User: A glutamate stands out on one helix of the target, a STAS domain-containing protein from Pseudoalteromonas. How does this nanobody meet it and its surroundings?

Target: MIGHGKISCTWQSNILHLNVFGPFNVIGVKSAFEELKKQATICSQDTWYRIDVIDEQTLGCPEVMKIIGQTYVWSLENNCQMIAIVCANRVQLSLLNAFIEKSGLNIRAFTNQEEAIATLHNLSTQRG

Starting nanobody: EVQLVESGGGLVQAGGSLRLSCVASGIFSLMIDLAWYRQPPGNERDWVATIFLKKADYADSVKGRFTVSRDNAKNTLYLQMNSLEPEDTATYYCWDKFEDIWGQGTLVTVSS

Modelled complex:
């Protein structure tokens, strides 16, 4: 059994940037989840933000999508203040907006990476 | 797909304590927005407690006596019930609001 899909993680201040490369199978998305946990644990700050830049192949079968959802829940329960998701196309945007609305999670979907980064950067510096 | 199974009910004396469990089975529940409800004999289901991520809220009648919690590693929702009163007698149900599924219930009887 070989895992498919991967993530690349980079910290910029207290914002964790994930570049996400699909397609994922269950083994691959579980491995990516463990990498996310490792990277988030390295951060010594009380609060952090997450941005995912997903490719056109990232969203997959229902089981993979549930595990992706678990990564959001885990992050938000572990001091992540907000997640921005930069979608590769309008279909992904529509699917993620539906999930965001149904779940009530503090997640926002974008089609513009610069807008997503600016939004999180402004939030991370305002600390009101 | 996802199924919820409550356990931990039984007969307990007034003033006693009981811990209920609700185990989510099947493929990976998200456990986002979960609740406990109870149905006293011959009555409608009443809300008891909700947990959304780590934030809990309680009905006034149980505040300070009941605590809801969650163990995501075990896919389990708990309800710790202390200082039980006969009025707490009911069948207790867990509800996964995101999946819109209910457990089958576990009976709690509080005797004088």
């Amino acid at each position: 059994m070989i895992g498919h899909g991967k993530i690349s993680c980079t910290w910029q201040s207290n914002i964790l940037h994930l570049n996400v490369f699909g397609p994922f199978n269950v083994i691959g998305v579980k491995s990516a989840f463990e990498e996310l946990k490792k990277q988030a644990t390295i951060c010594s700050q009380d609060t952090w933000y997450r941005i995912d830049v997903i490719d056109e192949q990232t969203l997959g079968c229902p089981e993979v999508m549930k595990i992706i959802g678990q990564t959001y829940v885990w992050s938000l329960e572990n001091n992540c203040q907000m997640i921005a998701i930069v979608c590769a196309n309008r279909v992904q945007l529509s699917l993620l907006n539906a999930f965001i609305e149904k779940s009530g999670l503090n997640i926002r979907a974008f089609t513009n990476q610069e807008e997503a980064i600016a939004t999180l950067h402004n939030l991370s510096t305002q600390r009101g | 797909e996802v199924q919820l199974v409550e356990s931990g009910g039984g007969l307990v004396q007034a003033g006693g304590s009981l811990r209920l469990s609700c185990v989510a089975s099947g493929i990976f529940s998200l456990m986002i927005d979960l609740a406990w409800y109870r149905q006293p004999p011959g009555n409608e289901r009443d809300w008891v407690a909700t947990i959304f991520l780590k934030k809990a809220d309680y009905a006034d009648s149980v505040k300070g006596r009941f605590t809801v919690s969650r163990d995501n590693a075990k896919n389990t929702l708990y309800l710790q019930m202390n200082s039980l009163e006969p009025e707490d007698t009911a069948t207790y149900y867990c509800w996964d609001k995101f999946e819109d599924i209910w457990g089958q219930g576990t009976l709690v009887t509080v005797s004088s």

Advisor: All structures and outcomes here are computed, not measured. Numbering is sequential along each chain, and swaps always refer to the binder.

That glutamate, E77, forms a salt bridge with binder R70 and hydrogen bonds with binder N72 and K54. CDR1 lies along the target's E63 to V73 stretch, and CDR2 reaches its G104 and L105. In CDR3, F98 rests on target F99, K102 and S103, while E99 pairs with target K66.

User: Is F28L with L30M, both in CDR1, bad news for binding?

Advisor: No, it is predicted to be good news. L28 keeps target I67 but gives up K30. M30 trades target Q70 for K66 and F99, keeping G69, and binder I32 also reaches F99. Fuller burial of that ring may help, though neither swap is tested alone. This variant becomes the incumbent, the best so far.

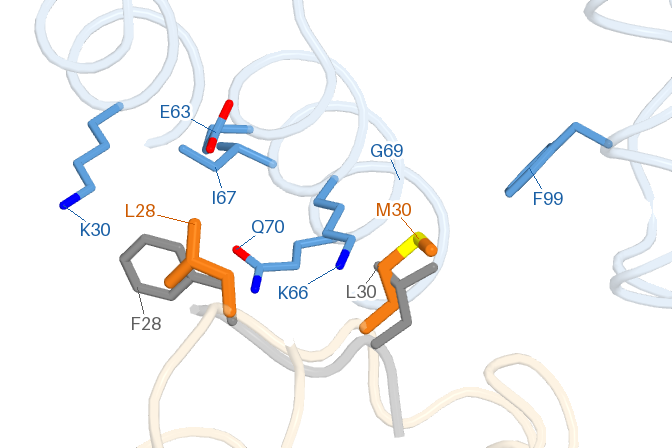
L30M and F28L near target K66, I67 and F99, with old side chains gray, new ones orange and target residues blue. Each close-up shows one of several predicted models, with close polar atoms joined by dashes; the text follows the consensus of the predictions, so the two can differ.

User: Could L53T with F98G cost the binder some grip?

Advisor: Yes, the predicted grip loosens sharply, and no reliable pose emerges. In CDR2, L53 covers target V73, E77 and L105. Threonine is smaller and more polar, and glycine removes the ring at 98, so both probably strip away nonpolar packing.

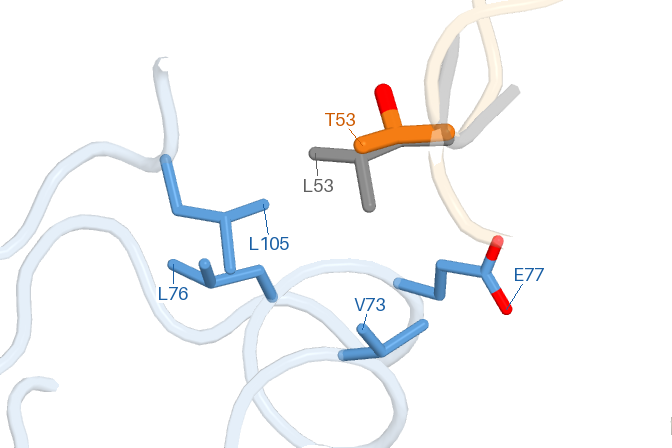
L53T, overlaid on the earlier pose, near target V73, E77 and L105.

User: Is the variant with L28R, F52V, L53P and F98M stronger or weaker than the incumbent?

Advisor: Far weaker in the prediction, with no dependable placement. It puts a charge where L28 meets target I67, shrinks the ring lying on target G104 and L105, constrains the CDR2 backbone and removes the ring at 98. Any of these could be responsible.

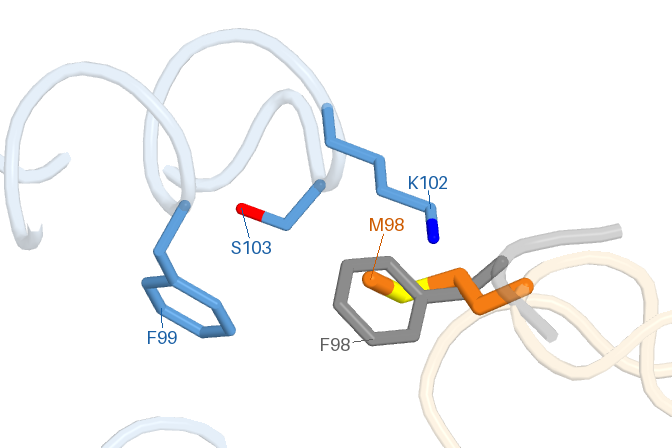
F98M beside target F99, K102 and S103.

User: Do S29Y and M30Y weaken or strengthen the association?

Advisor: They greatly weaken the modelled association. Y29 loses the backbone hydrogen bond to target Q70, and Y30 only grazes Q70 and V73 instead of nestling against K66, G69 and F99. The salt bridge to target K66 also goes. The rings may be too bulky for CDR1 to sit close.

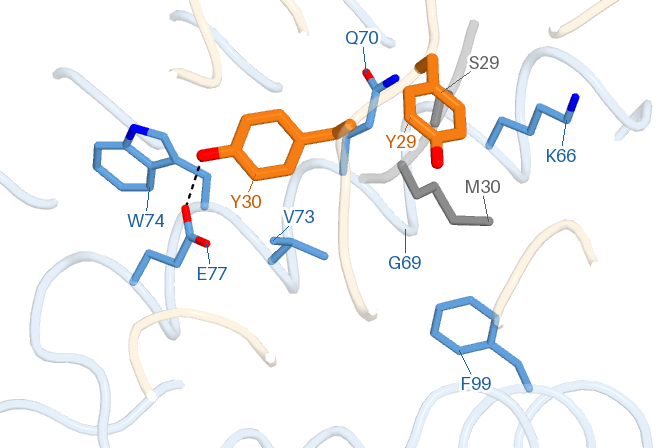
M30Y and S29Y near target K66, G69, Q70 and F99.

User: Is L53R with F98Y bad news?

Advisor: Yes, very bad news for predicted binding, and the pose is unresolved. Arginine might pair with target E77, but it replaces leucine's nonpolar cover over V73 and L105. Tyrosine's share of the loss cannot be separated.

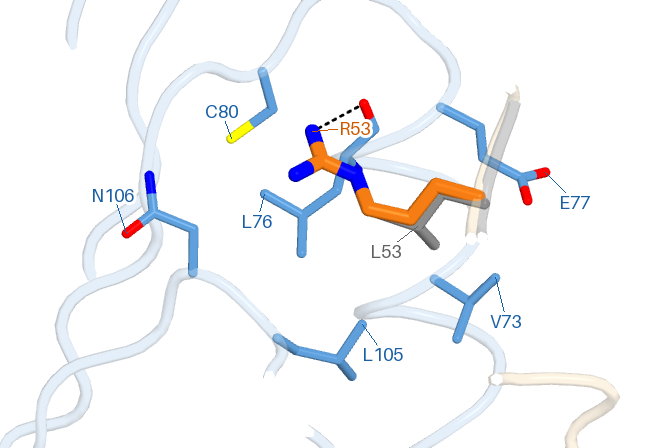
L53R near target V73, E77 and L105.

User: Could F98H alone loosen the grip?

Advisor: Yes, the computed grip loosens drastically, leaving no trustworthy pose. F98 lies against target F99, K102 and S103, and its backbone bonds to K102. Histidine is smaller and more polar, which suggests this patch needs a larger, more hydrophobic ring.

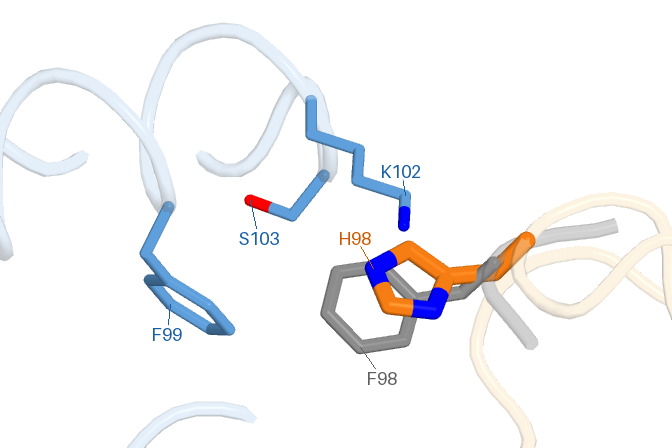
F98H beside target F99, K102 and S103.

User: Do I27L, F52Y, L53R and K54R make a stronger or weaker binder?

Advisor: A much weaker one is predicted, with no settled pose. I27 only brushes target K66, so the CDR2 swaps are likelier causes: they add polarity over target L105 and alter the lysine bonded to E77's backbone.

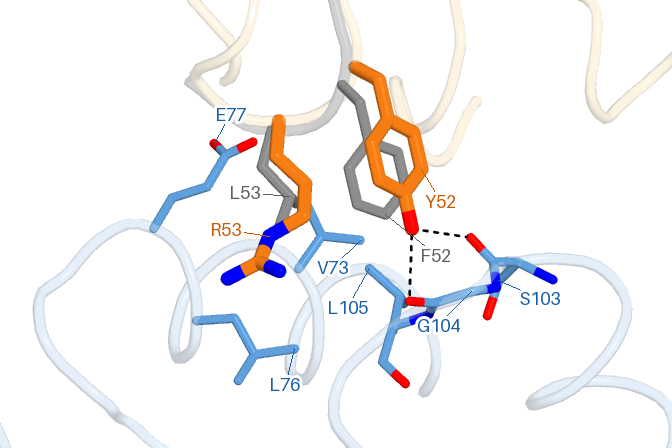
F52Y and L53R near target E77, G104 and L105.

User: Does S29A with F98Y weaken or strengthen the association?

Advisor: It weakens the predicted association severely. A29 retains the backbone bond to target Q70. Y98 still touches target F99 and K102, but loses S103 and the backbone bond to K102. The ring may sit less well in this variant, though neither swap is isolated.

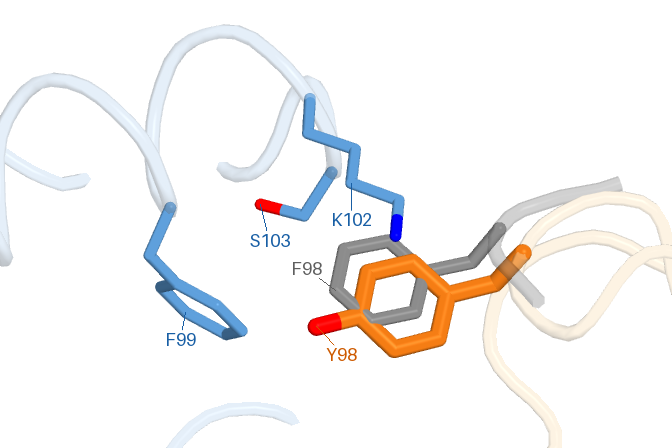
F98Y beside target F99, K102 and S103.

User: Are L28F, S29I, K54T and F98T together bad news?

Advisor: Yes, predicted binding falls steeply, and the binder finds no convincing position. Threonines replace both the lysine at target E77 and the ring on target F99. Losing that ring is a plausible cause, given F98H, but the other swaps may contribute.

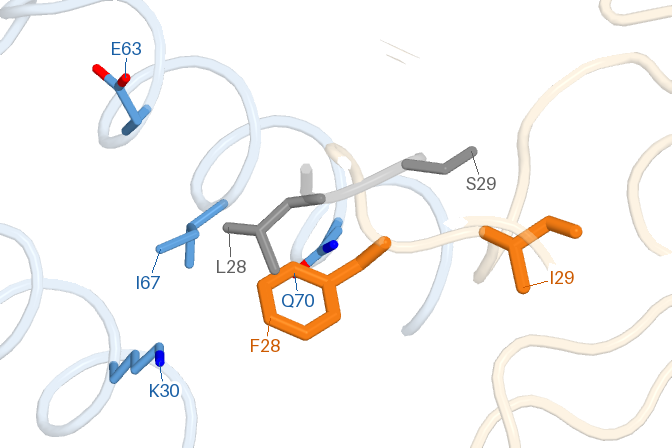
L28F and S29I, overlaid on the earlier pose, near target E63, I67 and Q70.

User: Could I32V, in CDR1, cost some grip?

Advisor: Yes, the modelled grip loosens. I32 spans target F99, S103 and L105. Valine keeps L105 and picks up V73 but loses the other two, while binder M30 slips off target K66. Isoleucine's extra carbon apparently supplies useful reach.

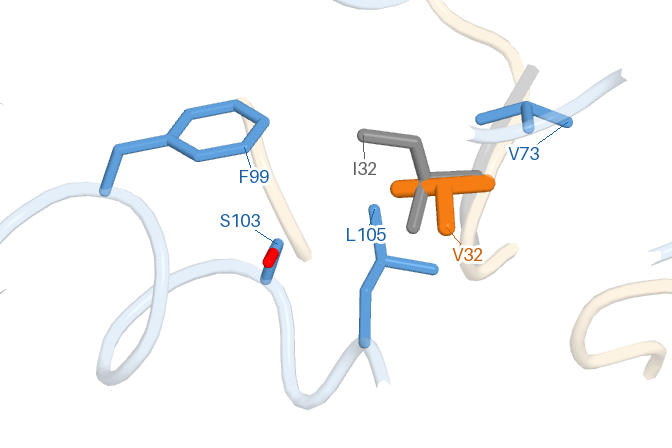
I32V among target V73, F99, S103 and L105.

User: Is the I27T, L28M, F52P and L53F variant stronger or weaker?

Advisor: Much weaker by prediction, without a credible pose to inspect. Proline removes the ring over target G104 and L105, and phenylalanine may crowd target V73 and E77. The CDR1 swaps further obscure the cause.

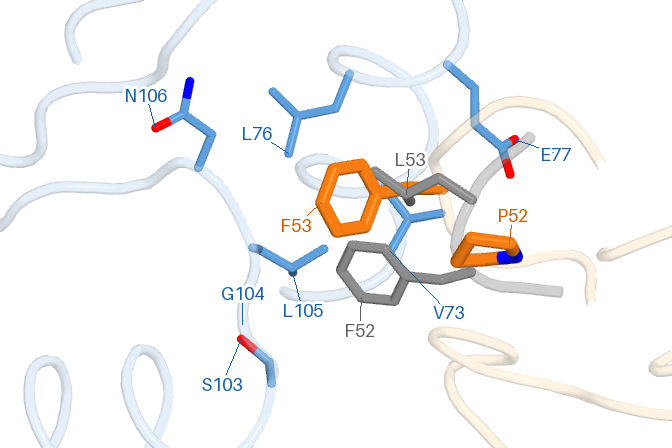
L53F and F52P near target V73, E77, G104 and L105.

User: Do L28F, D33Q, L53I and F98Y weaken or strengthen the association?

Advisor: They strengthen it in the model, making this the new incumbent. F28 meets target E63 and K66, where leucine meets I67. I53 adds target L76 to V73, E77 and L105. CDR1 position 33 has no lasting contact before or after.

Here Y98 keeps all of phenylalanine's contacts, including the backbone bond to target K102, so tyrosine's fit seems to depend on the rest of the binder. No swap earns the credit alone.

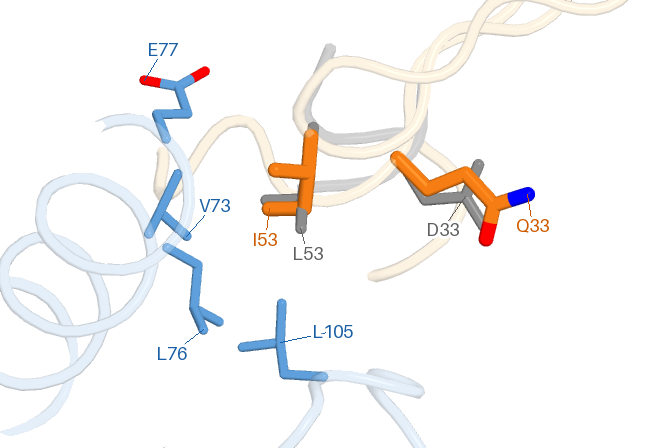
L53I and D33Q near target V73, L76, E77 and L105.

User: Is S29A by itself bad news now?

Advisor: No, the prediction is good news, and this variant takes over as incumbent. Serine and alanine make the same backbone bond to target Q70, so the contacts do not explain the gain. S29A and F98Y, so costly on the earlier incumbent, are now both carried forward.

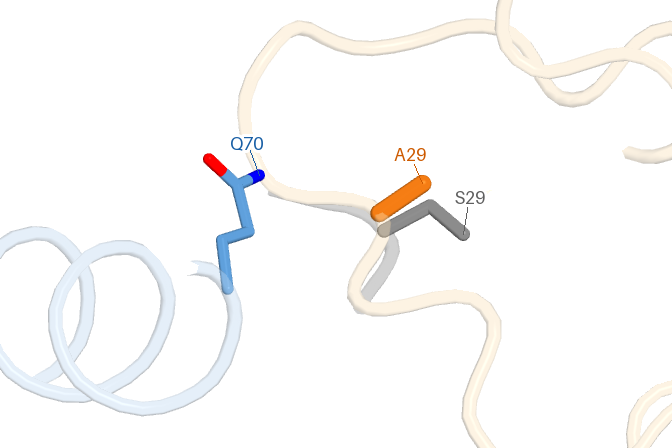
S29A beside target Q70.

User: Could I53L cost the binder grip?

Advisor: Yes, the expected grip loosens. Leucine keeps target L76, E77 and L105 but loses V73, and a regained bond from binder K54 to E77's backbone does not compensate. The two side chains are the same size, so isoleucine's branching near the backbone probably fits better.

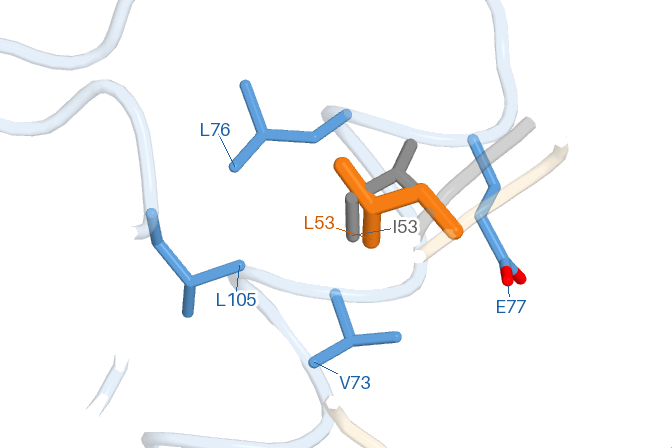
I53L among target V73, L76, E77 and L105.

User: Is F28L with I53V stronger or weaker than the incumbent?

Advisor: Weaker, as predicted here. The incumbent's F28 spans target E63, K66 and I67, whereas leucine touches only I67. V53 loses target V73 and L105, and binder I27 loses its backbone bond to target Q70. Both swaps shrink the packing, but F28L also appears in an earlier gain, so it cannot simply be blamed.

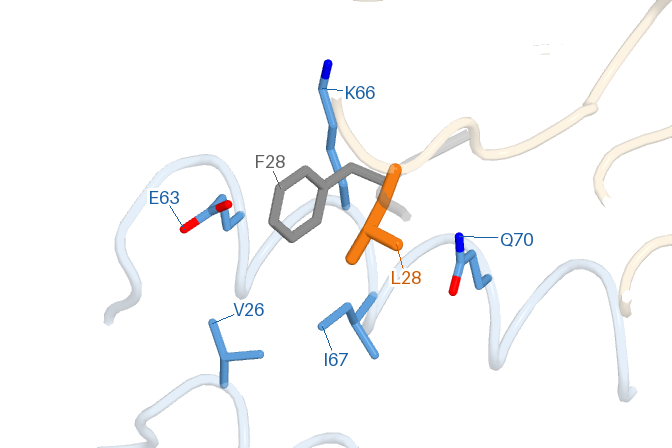
F28L near target E63, K66 and I67.

User: Does F52H with I53L weaken or strengthen the association?

Advisor: It weakens the computed association. H52 keeps target G104 but loses L105, and L53 again loses V73. New hydrogen bonds from binder H52 and Q33 to target S103's backbone do not rescue the variant. Since I53L is unfavorable alone, histidine's own effect is uncertain.

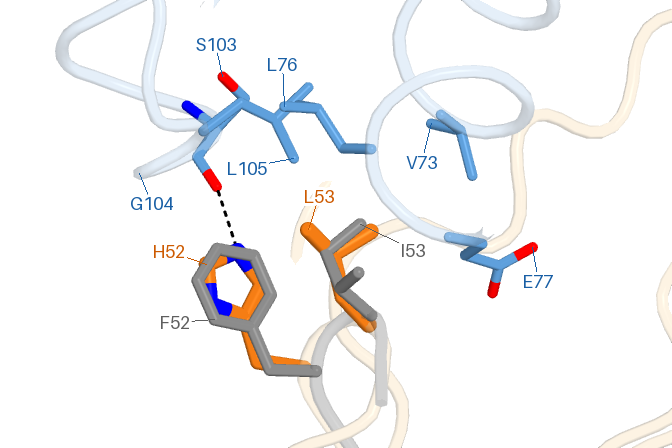
I53L and F52H near target V73, S103, G104 and L105.

User: Which design comes out best overall?

Advisor: The incumbent carrying S29A, L30M, D33Q, L53I and F98Y, with position 28 back at phenylalanine. It is predicted to bind far better than the start, and its interface is modelled with confidence.

Final nanobody: EVQLVESGGGLVQAGGSLRLSCVASGIFAMMIQLAWYRQPPGNERDWVATIFIKKADYADSVKGRFTVSRDNAKNTLYLQMNSLEPEDTATYYCWDKYEDIWGQGTLVTVSS

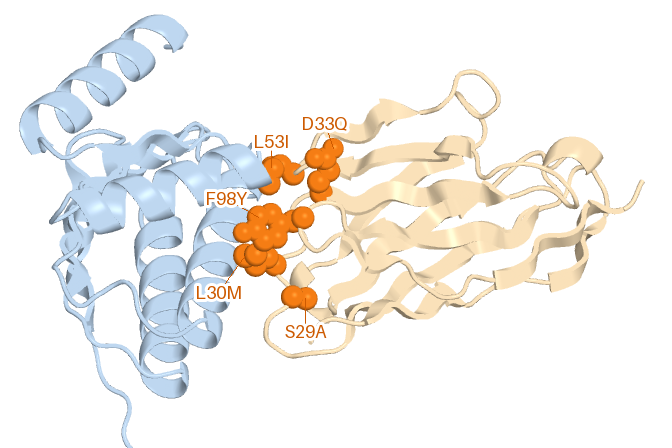
The final complex, with the target pale blue, the binder pale orange and side chains that differ from the start as orange spheres.

User: What does this target want from a binder?

Advisor: The predictions favor close nonpolar packing edged by polar contacts. Around target F99, they favor methionine at binder position 30, isoleucine at 32, and phenylalanine or, in the right context, tyrosine at 98. Isoleucine at 53 covers target V73, L76 and L105, beside phenylalanine at 52. The best design also lays F28 along target E63, K66 and I67, with a small A29 whose backbone bonds to target Q70.

At the edges, it keeps binder K54, R70 and N72 around target E77, and binder E99 against target K66, though none of these is tested alone.

The predictions disfavor histidine at 98, valine at 32 and leucine in place of I53. From combined swaps, and so less certainly, they also argue against non-aromatic residues at 98, tyrosines at 29 and 30, and polar residues or proline at 52 and 53.